# Antibody Fv mutations against an NlpC/P60 domain-containing protein

Target, a bacterial NlpC/P60 domain-containing protein: MWGGNSAKGCDCSGFVQTVYKANGIQLPRDARQQALKGKQIIPADDFSNVEPGDLLFFGTGNRITHVGLSLGGYRFIHQDSEVRLSSFDEHDPDFSAYRKRTFKRIQRILK

Starting Fv, numbered sequentially along each chain: VH: EVQLVESGGGLMRPGGSLKLSCAASGFTSSNYNDSWVRQTPEKRLEWVAYIDVFDVFIYYADTEKGRFTISRDNAKNTLYLQLSSLKIEDTAMYYCVRTYMRGGRVEYWGQGTSVTVSS VL: DIKMTQSPSSMYASLGERVTFTCKASQDVKDFLSWFQQRPGKSPKTLIYRASNLADGVPSRFSGSGSGQDYSLTISSLEYEDMGVYFCLQHYELLYTFGGGTKLELK

This is the structural model for those sequences.
């Protein structure tokens, strides 16, 4: 499990790649390359235009280091040591202050 | 009880600079988008600058591009607008607006701070 | 930018009258449309969000309707405190834009 994969299987971008492959769509292996695919989404104030399947990218400075898969709105699923649910909403039990602080970009692959 | 208080307005000459502040108090969540909105002497409302909850999406009106800078100090719970290269048409009441997105859309408005630009 | 057009620019109405304000967007704004009231000397206050939802603390005599490009605000029975200017706002697409406002004056 070397080369960016977790000890439990695959890393964040590999997780996304696997999900999209199961739906007949090929994505790059690396999160930085995934961040260049599809159409950039500018979220509405309430994230109401963020749809299930949209890719959420995270990082520090100008560097993308992590990717998750939106469940619509503020909630998303990602591989982060394990597959987990997270949210940008402080009132959700799965709120992640770290992911809120490091959020960078949204890309829509699905038409 | 939530409150937004703007300050830093004043009378300026064309080409001058000002820094507006908006002190927020009573807010228990950090899940806000913040904006500056101005009302001209003709009573038109104009969205001037926007900063999202993530500090990622920052937008300015085309007429203000390159002259104004929105910023936020979350530790001090304070929103800023740096106005530079002021023009007479920048004369307005400047409001800070905080938008909360839980259970609906709620805009909290300050009372405004006045900026007058005249020669 | 999405242009928001409000008509009329001003109106007179009597207490108890039904009053309707209209707002037209230059494109479909997908119900991301809010209505604001500005009383004389005060900051704007949200009345309606997402085209038809009444904001907290707003009297039930206010209602919003419409879709696509055409939206309306209705006061079912005008009261003295309803004097002021009414603005629509699209928040579908940054930069967000206001309509020009409709001034309501009581007879």
């Amino acid at each position: 499990m070397w080369g960016g994969n977790s000890a439990k299987g695959c890393d964040c971008s590999g997780f996304v790649q696997t999900v999209y492959k199961a739906n007949g769509i090929q994505l790059p292996r690396d999160a930085r390359q995934q961040a260049l695919k599809g159409k950039q989404i500018i979220p509405a104030d309430d994230f109401s235009n963020v749809e299930p399947g949209d890719l959420l990218f995270f990082g520090t400075g100008n560097r993308i280091t992590h990717v998750g898969l939106s469940l619509g709105g503020y909630r998303f699923i990602h591989q982060d040591s394990e597959v987990r649910l997270s949210s940008f909403d402080e009132h959700d039990p799965d709120f992640s202050a770290y992911r809120k602080r490091t959020f960078k970009r949204i890309q829509r692959i699905l038409k | 009880e939530v409150q937004l208080v703007e300050s830093g307005g004043g009378l300026m000459r064309p080409g001058g600079s000002l820094k507006l502040s908006c002190a927020a108090s009573g807010f228990t969540s950090s899940n806000y988008n913040d904006s500056w909105v101005r009302q001209t002497p003709e009573k038109r409302l104009e969205w001037v600058a926007y900063i999202d909850v993530f500090d990622v999406f920052i937008y300015y009106a085309d007429t203000e591009k390159g002259r104004f800078t929105i910023s936020r100090d979350n530790a001090k719970n304070t929103l800023y607008l740096q106005l530079s290269s002021l023009k007479i048409e920048d004369t307005a009441m400047y409001y800070c607006v905080r938008t909360y997105m839980r259970g609906g859309r709620v805009e909290y408005w300050g009372q405004g701070t006045s900026v007058t630009v005249s020669s | 930018d999405i242009k928001m057009t409000q008509s009329p620019s001003s109106m007179y109405a009597s207490l108890g009258e039904r009053v309707t304000f209209t707002c037209k967007a230059s494109q479909d704004v997908k119900d991301f449309l809010s209505w604001f009231q500005q009383r004389p000397g005060k900051s704007p206050k949200t009345l309606i969000y997402r085209a038809s939802n009444l904001a907290d603390g707003v009297p039930s005599r206010f209602s919003g309707s419409g879709s696509g490009q055409d939206y309306s605000l209705t006061i079912s029975s005008l009261e003295y405190e309803d004097m002021g200017v009414y603005f629509c706002l699209q928040h579908y697409e940054l930069l967000y834009t206001f309509g020009g406002g409709t001034k309501l004056e009581l007879k």

All structures and effects on binding described here are computed predictions, not measurements.

## Heavy-chain CDR-H1 and CDR-H2

In round 1, heavy-chain N33G scores far below the starting design, which remains the parent. Asn33 hydrogen-bonds to both the side chain and the backbone of target Asp45, whereas the glycine variant cannot be placed reliably on the target. Glycine removes the amide and adds flexibility, and either change could unsettle the fit around this aspartate.

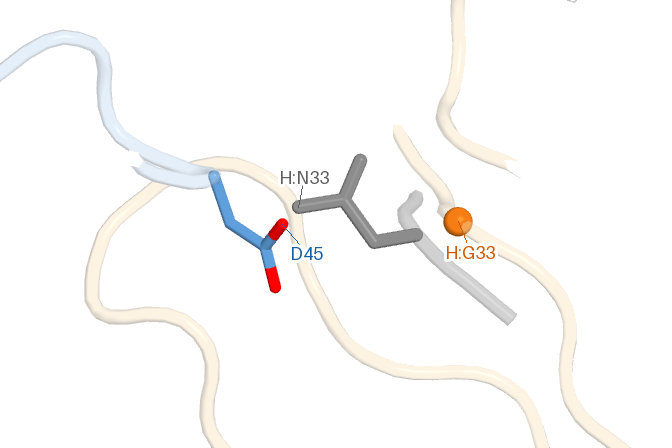
Heavy-chain N33G beside target Asp45, with the old side chain in gray, the new residue in orange and the target in blue. These views use one predicted model apiece and draw its polar contacts as dashes; only those that persist from model to model count as bonds in the text.

Round 2 combines heavy-chain S29A/F54L, and the predicted effect is strongly negative. Ser29 only grazes target Glu90 and His91, but Phe54 rests against target Phe47, Phe88, Lys100 and Phe103. The variant has no dependable binding mode and is dropped. Loss of the aromatic ring from that hydrophobic patch is the likelier cause, although the mutations are not separated here.

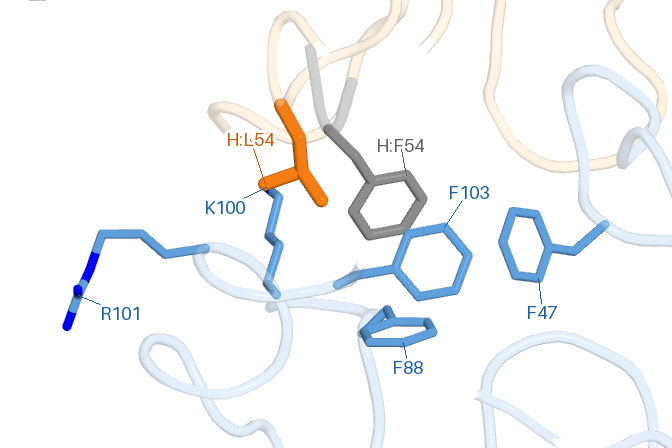
Heavy-chain F54L, overlaid on the parent's pose, with target Phe47, Phe88, Lys100 and Phe103.

## Light-chain CDR-L3

Light-chain E93W, in round 3, ranks better and becomes the parent. Neither glutamate nor tryptophan makes a lasting contact with the target, but light-chain His91 gains a hydrogen bond to target Asp45. The benefit is presumably indirect, perhaps from a shift in the loop or from removing a negative charge on a loop that faces an acidic surface.

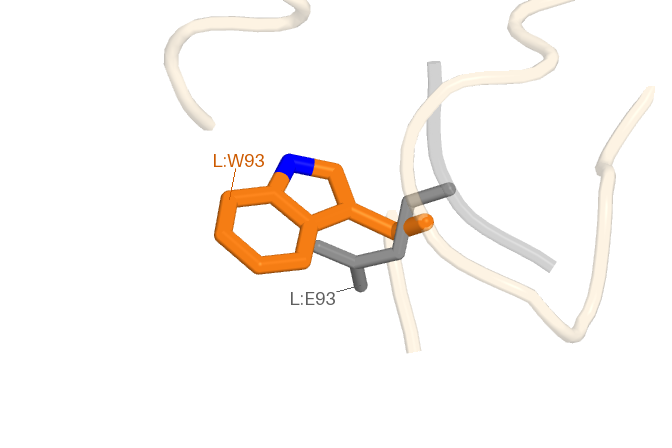
Light-chain E93W, with no target residue close enough to be drawn.

Round 4 tests light-chain Y96L, which is predicted to be severely damaging and is not kept. Tyr96 hydrogen-bonds to target Asp45 in the starting design but only brushes it in this parent, and with leucine the placement of the Fv becomes uncertain. So faint a contact does not explain the loss, though a purely nonpolar side chain may be a poor neighbour for the carboxylate.

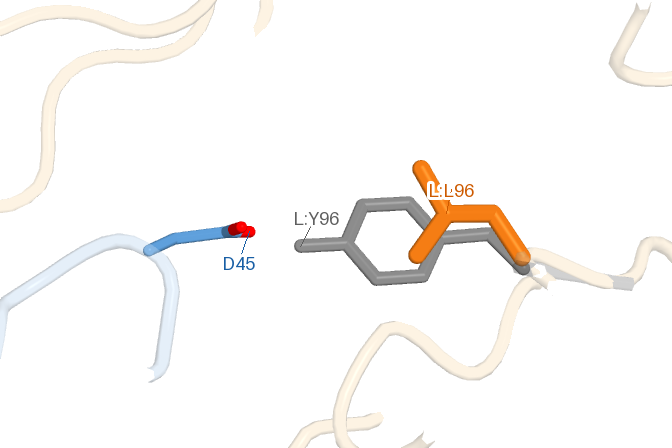
Light-chain Y96L, overlaid on the parent's pose, near target Asp45.

## Heavy-chain loops around target Lys100

With heavy-chain V53E in round 5, the modelled interaction gets much stronger, and the mutation is carried forward. Val53 in CDR-H2 hardly reaches target Lys100, a helix residue, whereas glutamate forms a salt bridge with it. Heavy-chain Ser30 gives up its hydrogen bond to that lysine, while heavy-chain Asn31 and Tyr100 gain hydrogen bonds to target Glu90, and heavy-chain Arg102 gains one to target Tyr74. The new charge pair plausibly anchors this side of the interface and lets neighbouring loops settle.

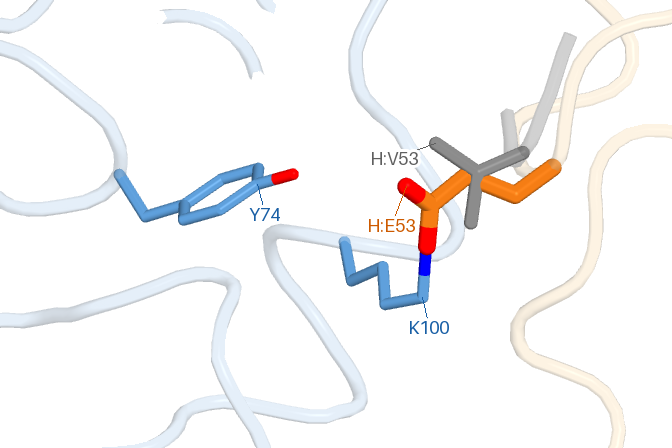
Heavy-chain V53E with target Tyr74 and Lys100.

Heavy-chain V56F ranks far worse in round 6, so valine stays. Val56 lies against target Phe103 and the strand residue Lys104, while phenylalanine keeps only the Lys104 contact. The site appears to suit a compact, branched side chain better than a large ring.

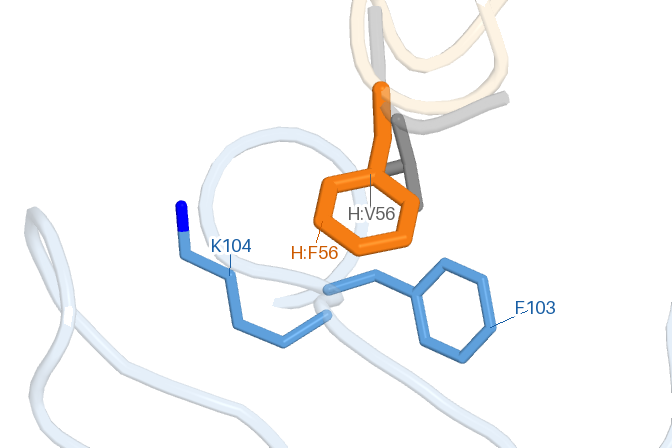
Heavy-chain V56F with target Phe103 and Lys104.

In round 7, heavy-chain R102K scores level with the parent and is not adopted. Arg102 in CDR-H3 forms salt bridges with target Asp89 and Glu90, hydrogen-bonds to Tyr74 and the Phe88 backbone, and leans on target His91. Lysine retains only a glancing contact with that histidine. Heavy-chain Asn31 and Tyr100 also lose their hydrogen bonds to Glu90, but heavy-chain Ser30 bonds to it instead, and Asn31 reaches the Phe88 backbone. This rearrangement may compensate, as may relief from the arginine's proximity to the like-charged target Lys100.

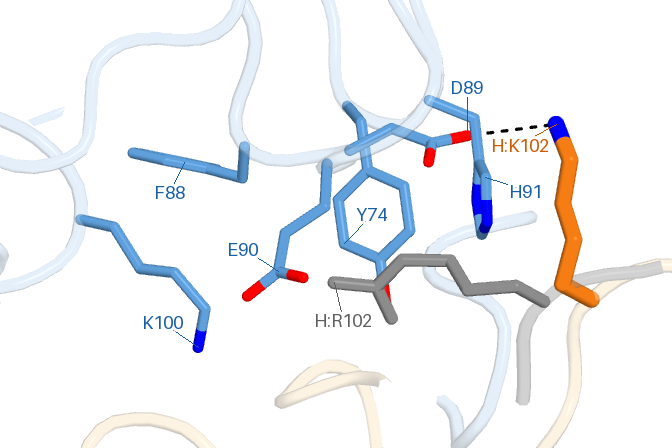
Heavy-chain R102K with target Tyr74, Phe88, Asp89, Glu90, His91 and Lys100.

## The loop around target Asp45

Round 8 introduces light-chain H91R, with a large negative predicted effect, and the parent stands. The histidine's hydrogen bond to target Asp45 becomes a salt bridge, and heavy-chain Arg102 no longer sits close to target Lys100. Both changes look favorable, so the contacts do not account for the result. Arginine may be too long for a site that heavy-chain Arg105 already approaches.

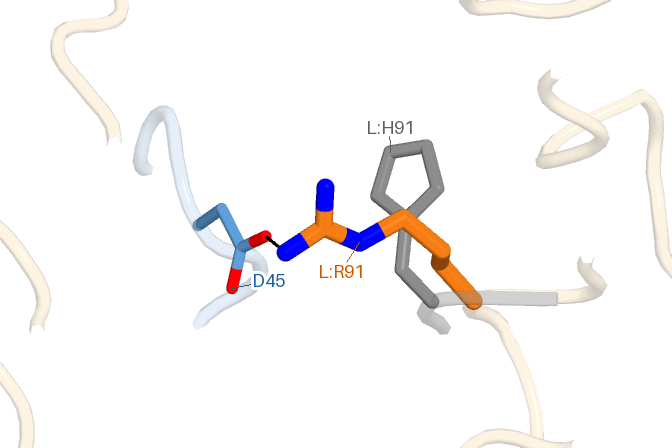
Light-chain H91R beside target Asp45.

Light-chain Y96R, in round 9, is predicted to be tolerated but brings no advantage, and tyrosine is retained. A marginal contact with target Asp45 becomes a salt bridge, heavy-chain Tyr50 gains a hydrogen bond to the same aspartate, and light-chain Leu94 settles against target Ile42. Taken with round 4, this suggests that position 96 needs a sizeable side chain with a polar tip, charged or not.

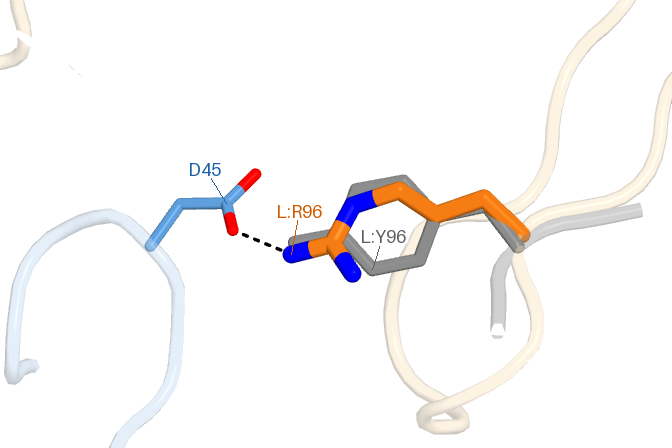
Light-chain Y96R beside target Asp45.

Round 10 pairs heavy-chain T99R with light-chain Y96L and scores far below the parent, so neither is kept. Thr99 in CDR-H3 has no persistent target contact, Tyr96 only skims target Asp45, and the variant yields no trustworthy complex. Because Y96L alone is strongly unfavorable on an earlier parent, it could explain this result, leaving the effect of T99R unknown.

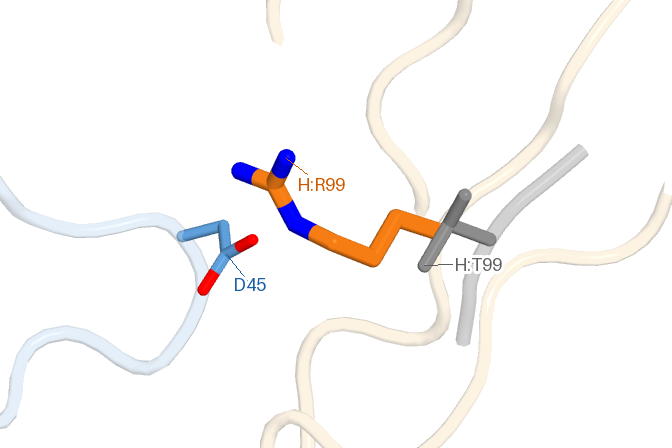
Heavy-chain T99R, overlaid on the parent's pose, near target Asp45.

For heavy-chain R102K/R105G in round 11, the modelled interaction gets much weaker, and the pair is discarded. The parent uses Arg102 to engage target Asp89 and Glu90, and Arg105 to form a salt bridge with target Asp45. The variant's position on the target is unresolved. Since R102K alone is neutral on this parent, the loss points to R105G, alone or in combination, probably through the missing charge or a looser CDR-H3.

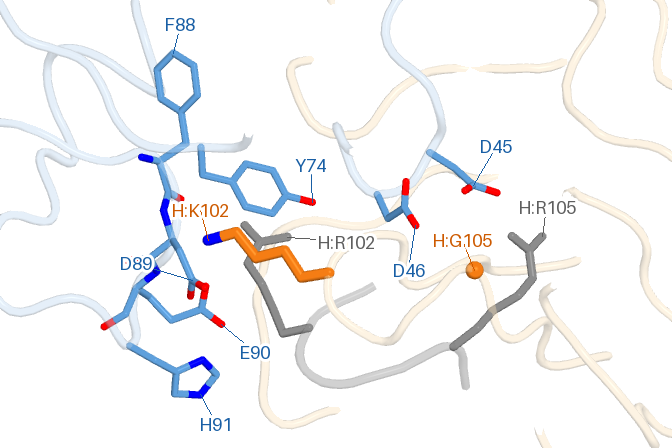
Heavy-chain R102K/R105G, overlaid on the parent's pose, with target Asp45, Asp46, Asp89 and Glu90.

Light-chain F32H/L94Y is predicted to be advantageous in round 12 and becomes the parent. In CDR-L1, Phe32 lies against target Ala44 and Asp46, whereas histidine hydrogen-bonds to Asp46 and Ser48. In CDR-L3, Leu94 scarcely meets target Ile42, whereas tyrosine packs against it and hydrogen-bonds to the backbone of Pro43 and Asp45. Light-chain Tyr92 and Tyr96 also gain packing against target Ala44 and Asp45, respectively. Rings that can hydrogen-bond seem well matched to this polar loop, but the gain cannot be assigned to either mutation alone.

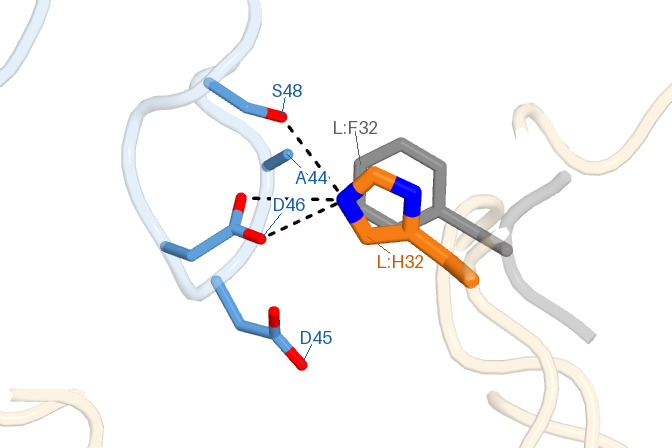
Light-chain F32H with target Ala44, Asp45, Asp46 and Ser48.

## The hydrophobic patch and its surroundings

In round 13, heavy-chain F54W with light-chain H91F ranks far worse and is set aside. Trp54 keeps the contacts with target Phe47, Phe88, Lys100 and Phe103 and adds a hydrogen bond to the Lys100 backbone, and light-chain Tyr92 gains contact with target Asn49. However, heavy-chain Glu53 loses its packing against Lys100, Val56 its packing against Phe103, and Arg102 its salt bridge to target Asp89. Light-chain Phe91, meanwhile, cannot reproduce the histidine's hydrogen bond to target Asp45. Crowding by the indole, the missing bond, or both could be responsible.

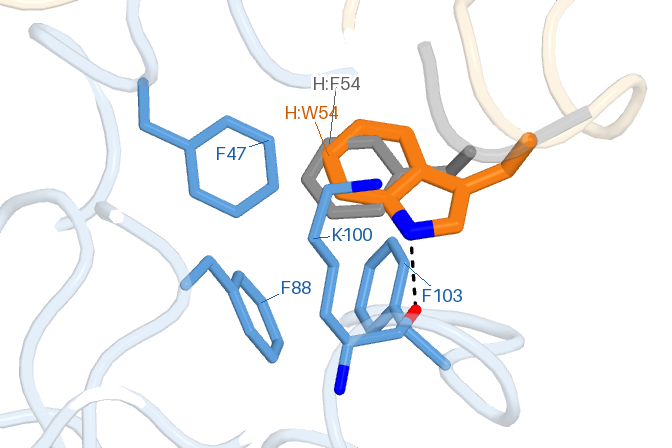
Heavy-chain F54W with target Phe47, Phe88, Lys100 and Phe103.

Round 14 makes heavy-chain F54M, and the variant scores far below the parent, which is kept. Phe54 sits among target Phe47, Phe88 and Phe103, but with methionine no convincing docked arrangement emerges. Hydrophobicity alone appears insufficient, and the patch probably favors a flat, rigid ring of phenylalanine's size.

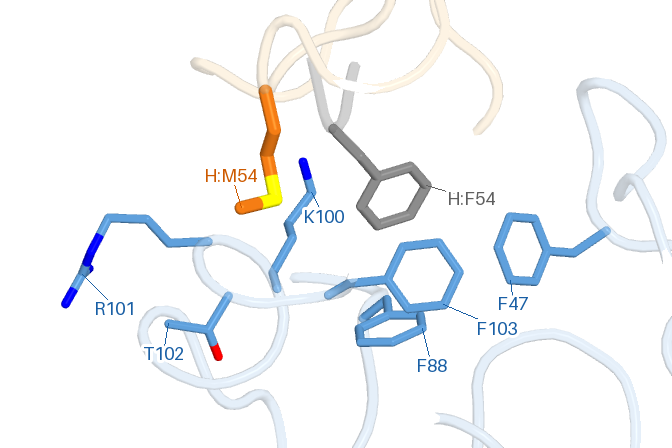
Heavy-chain F54M, overlaid on the parent's pose, with target Phe47, Phe88, Lys100 and Phe103.

The predicted effect of heavy-chain S29Q in round 15 is neutral, and serine stays. Both side chains only graze target Glu90, as expected of a peripheral position. Heavy-chain Tyr100 loses its packing against target Glu90 and His91 without evident cost.

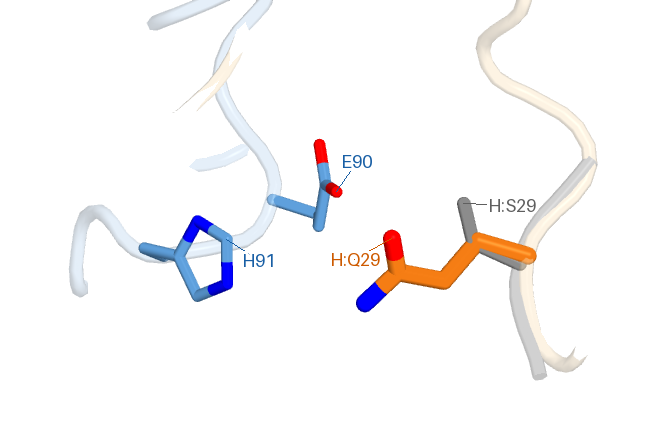
Heavy-chain S29Q near target Glu90 and His91.

Heavy-chain F57L, in round 16, ranks about the same as the parent and is not taken up. Leucine covers target Ile42 and Pro43 as phenylalanine does, suggesting that this surface needs hydrophobic contact but not an aromatic ring.

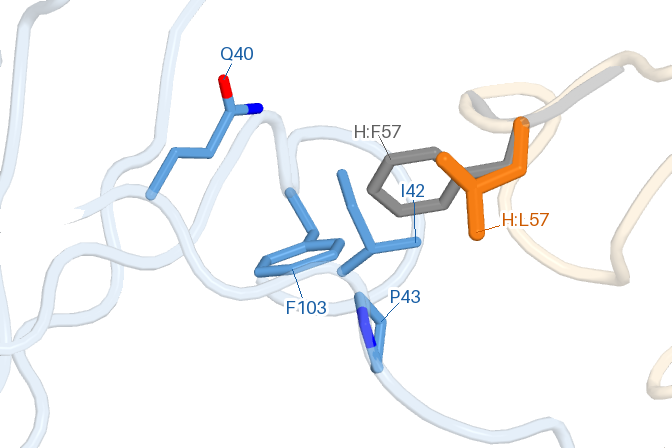
Heavy-chain F57L with target Gln40, Ile42, Pro43 and Phe103.

## The whole interface

The best design is the round 12 variant, carrying heavy-chain V53E and light-chain F32H/E93W/L94Y. It ranks far better than the starting design, and its interface is predicted with confidence.

Final Fv: VH: EVQLVESGGGLMRPGGSLKLSCAASGFTSSNYNDSWVRQTPEKRLEWVAYIDEFDVFIYYADTEKGRFTISRDNAKNTLYLQLSSLKIEDTAMYYCVRTYMRGGRVEYWGQGTSVTVSS VL: DIKMTQSPSSMYASLGERVTFTCKASQDVKDHLSWFQQRPGKSPKTLIYRASNLADGVPSRFSGSGSGQDYSLTISSLEYEDMGVYFCLQHYWYLYTFGGGTKLELK

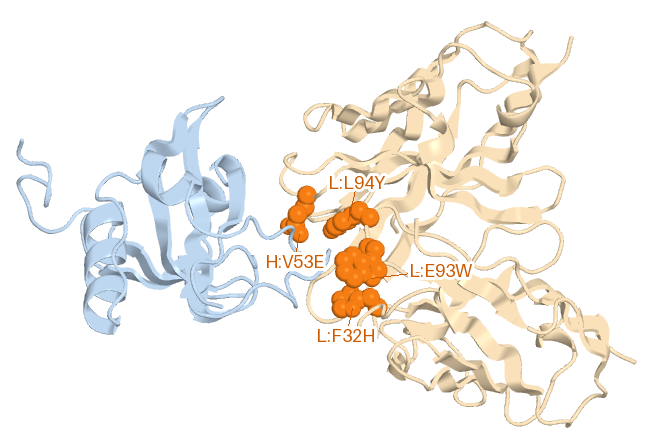
The final complex, with the target in pale blue, the Fv in pale orange and side chains that differ from the start as orange spheres.

## What the target wants from a binder

At the patch formed by target Phe47, Phe88 and Phe103, the predictions favor phenylalanine at heavy-chain 54 and a compact valine at 56. Glutamate at heavy-chain 53, paired with target Lys100, gives the largest predicted gain. Heavy-chain 57 accepts either phenylalanine or leucine against target Ile42 and Pro43.

Around target Asp45 and Asp46, the predictions favor hydrogen-bond donors and well-placed positive charges: heavy-chain Arg105, light-chain Arg50 and His91, and tyrosine or arginine at light-chain 96. Light-chain His32 and Tyr94 help as a pair, and Trp93 appears to help indirectly. Heavy-chain Asn33 matters in the starting design, although it is not among the final design's main contacts. Near target Asp89 and Glu90, there is more latitude, with arginine or lysine tolerated at heavy-chain 102 and serine or glutamine at 29.

The predictions argue against glycine at heavy-chain 33 and probably 105, methionine at 54, phenylalanine at 56, arginine at light-chain 91 and leucine at light-chain 96. An added salt bridge is not enough in itself: the one to target Lys100 accompanies a large predicted gain, while further ones to the already well-attended Asp45 bring none.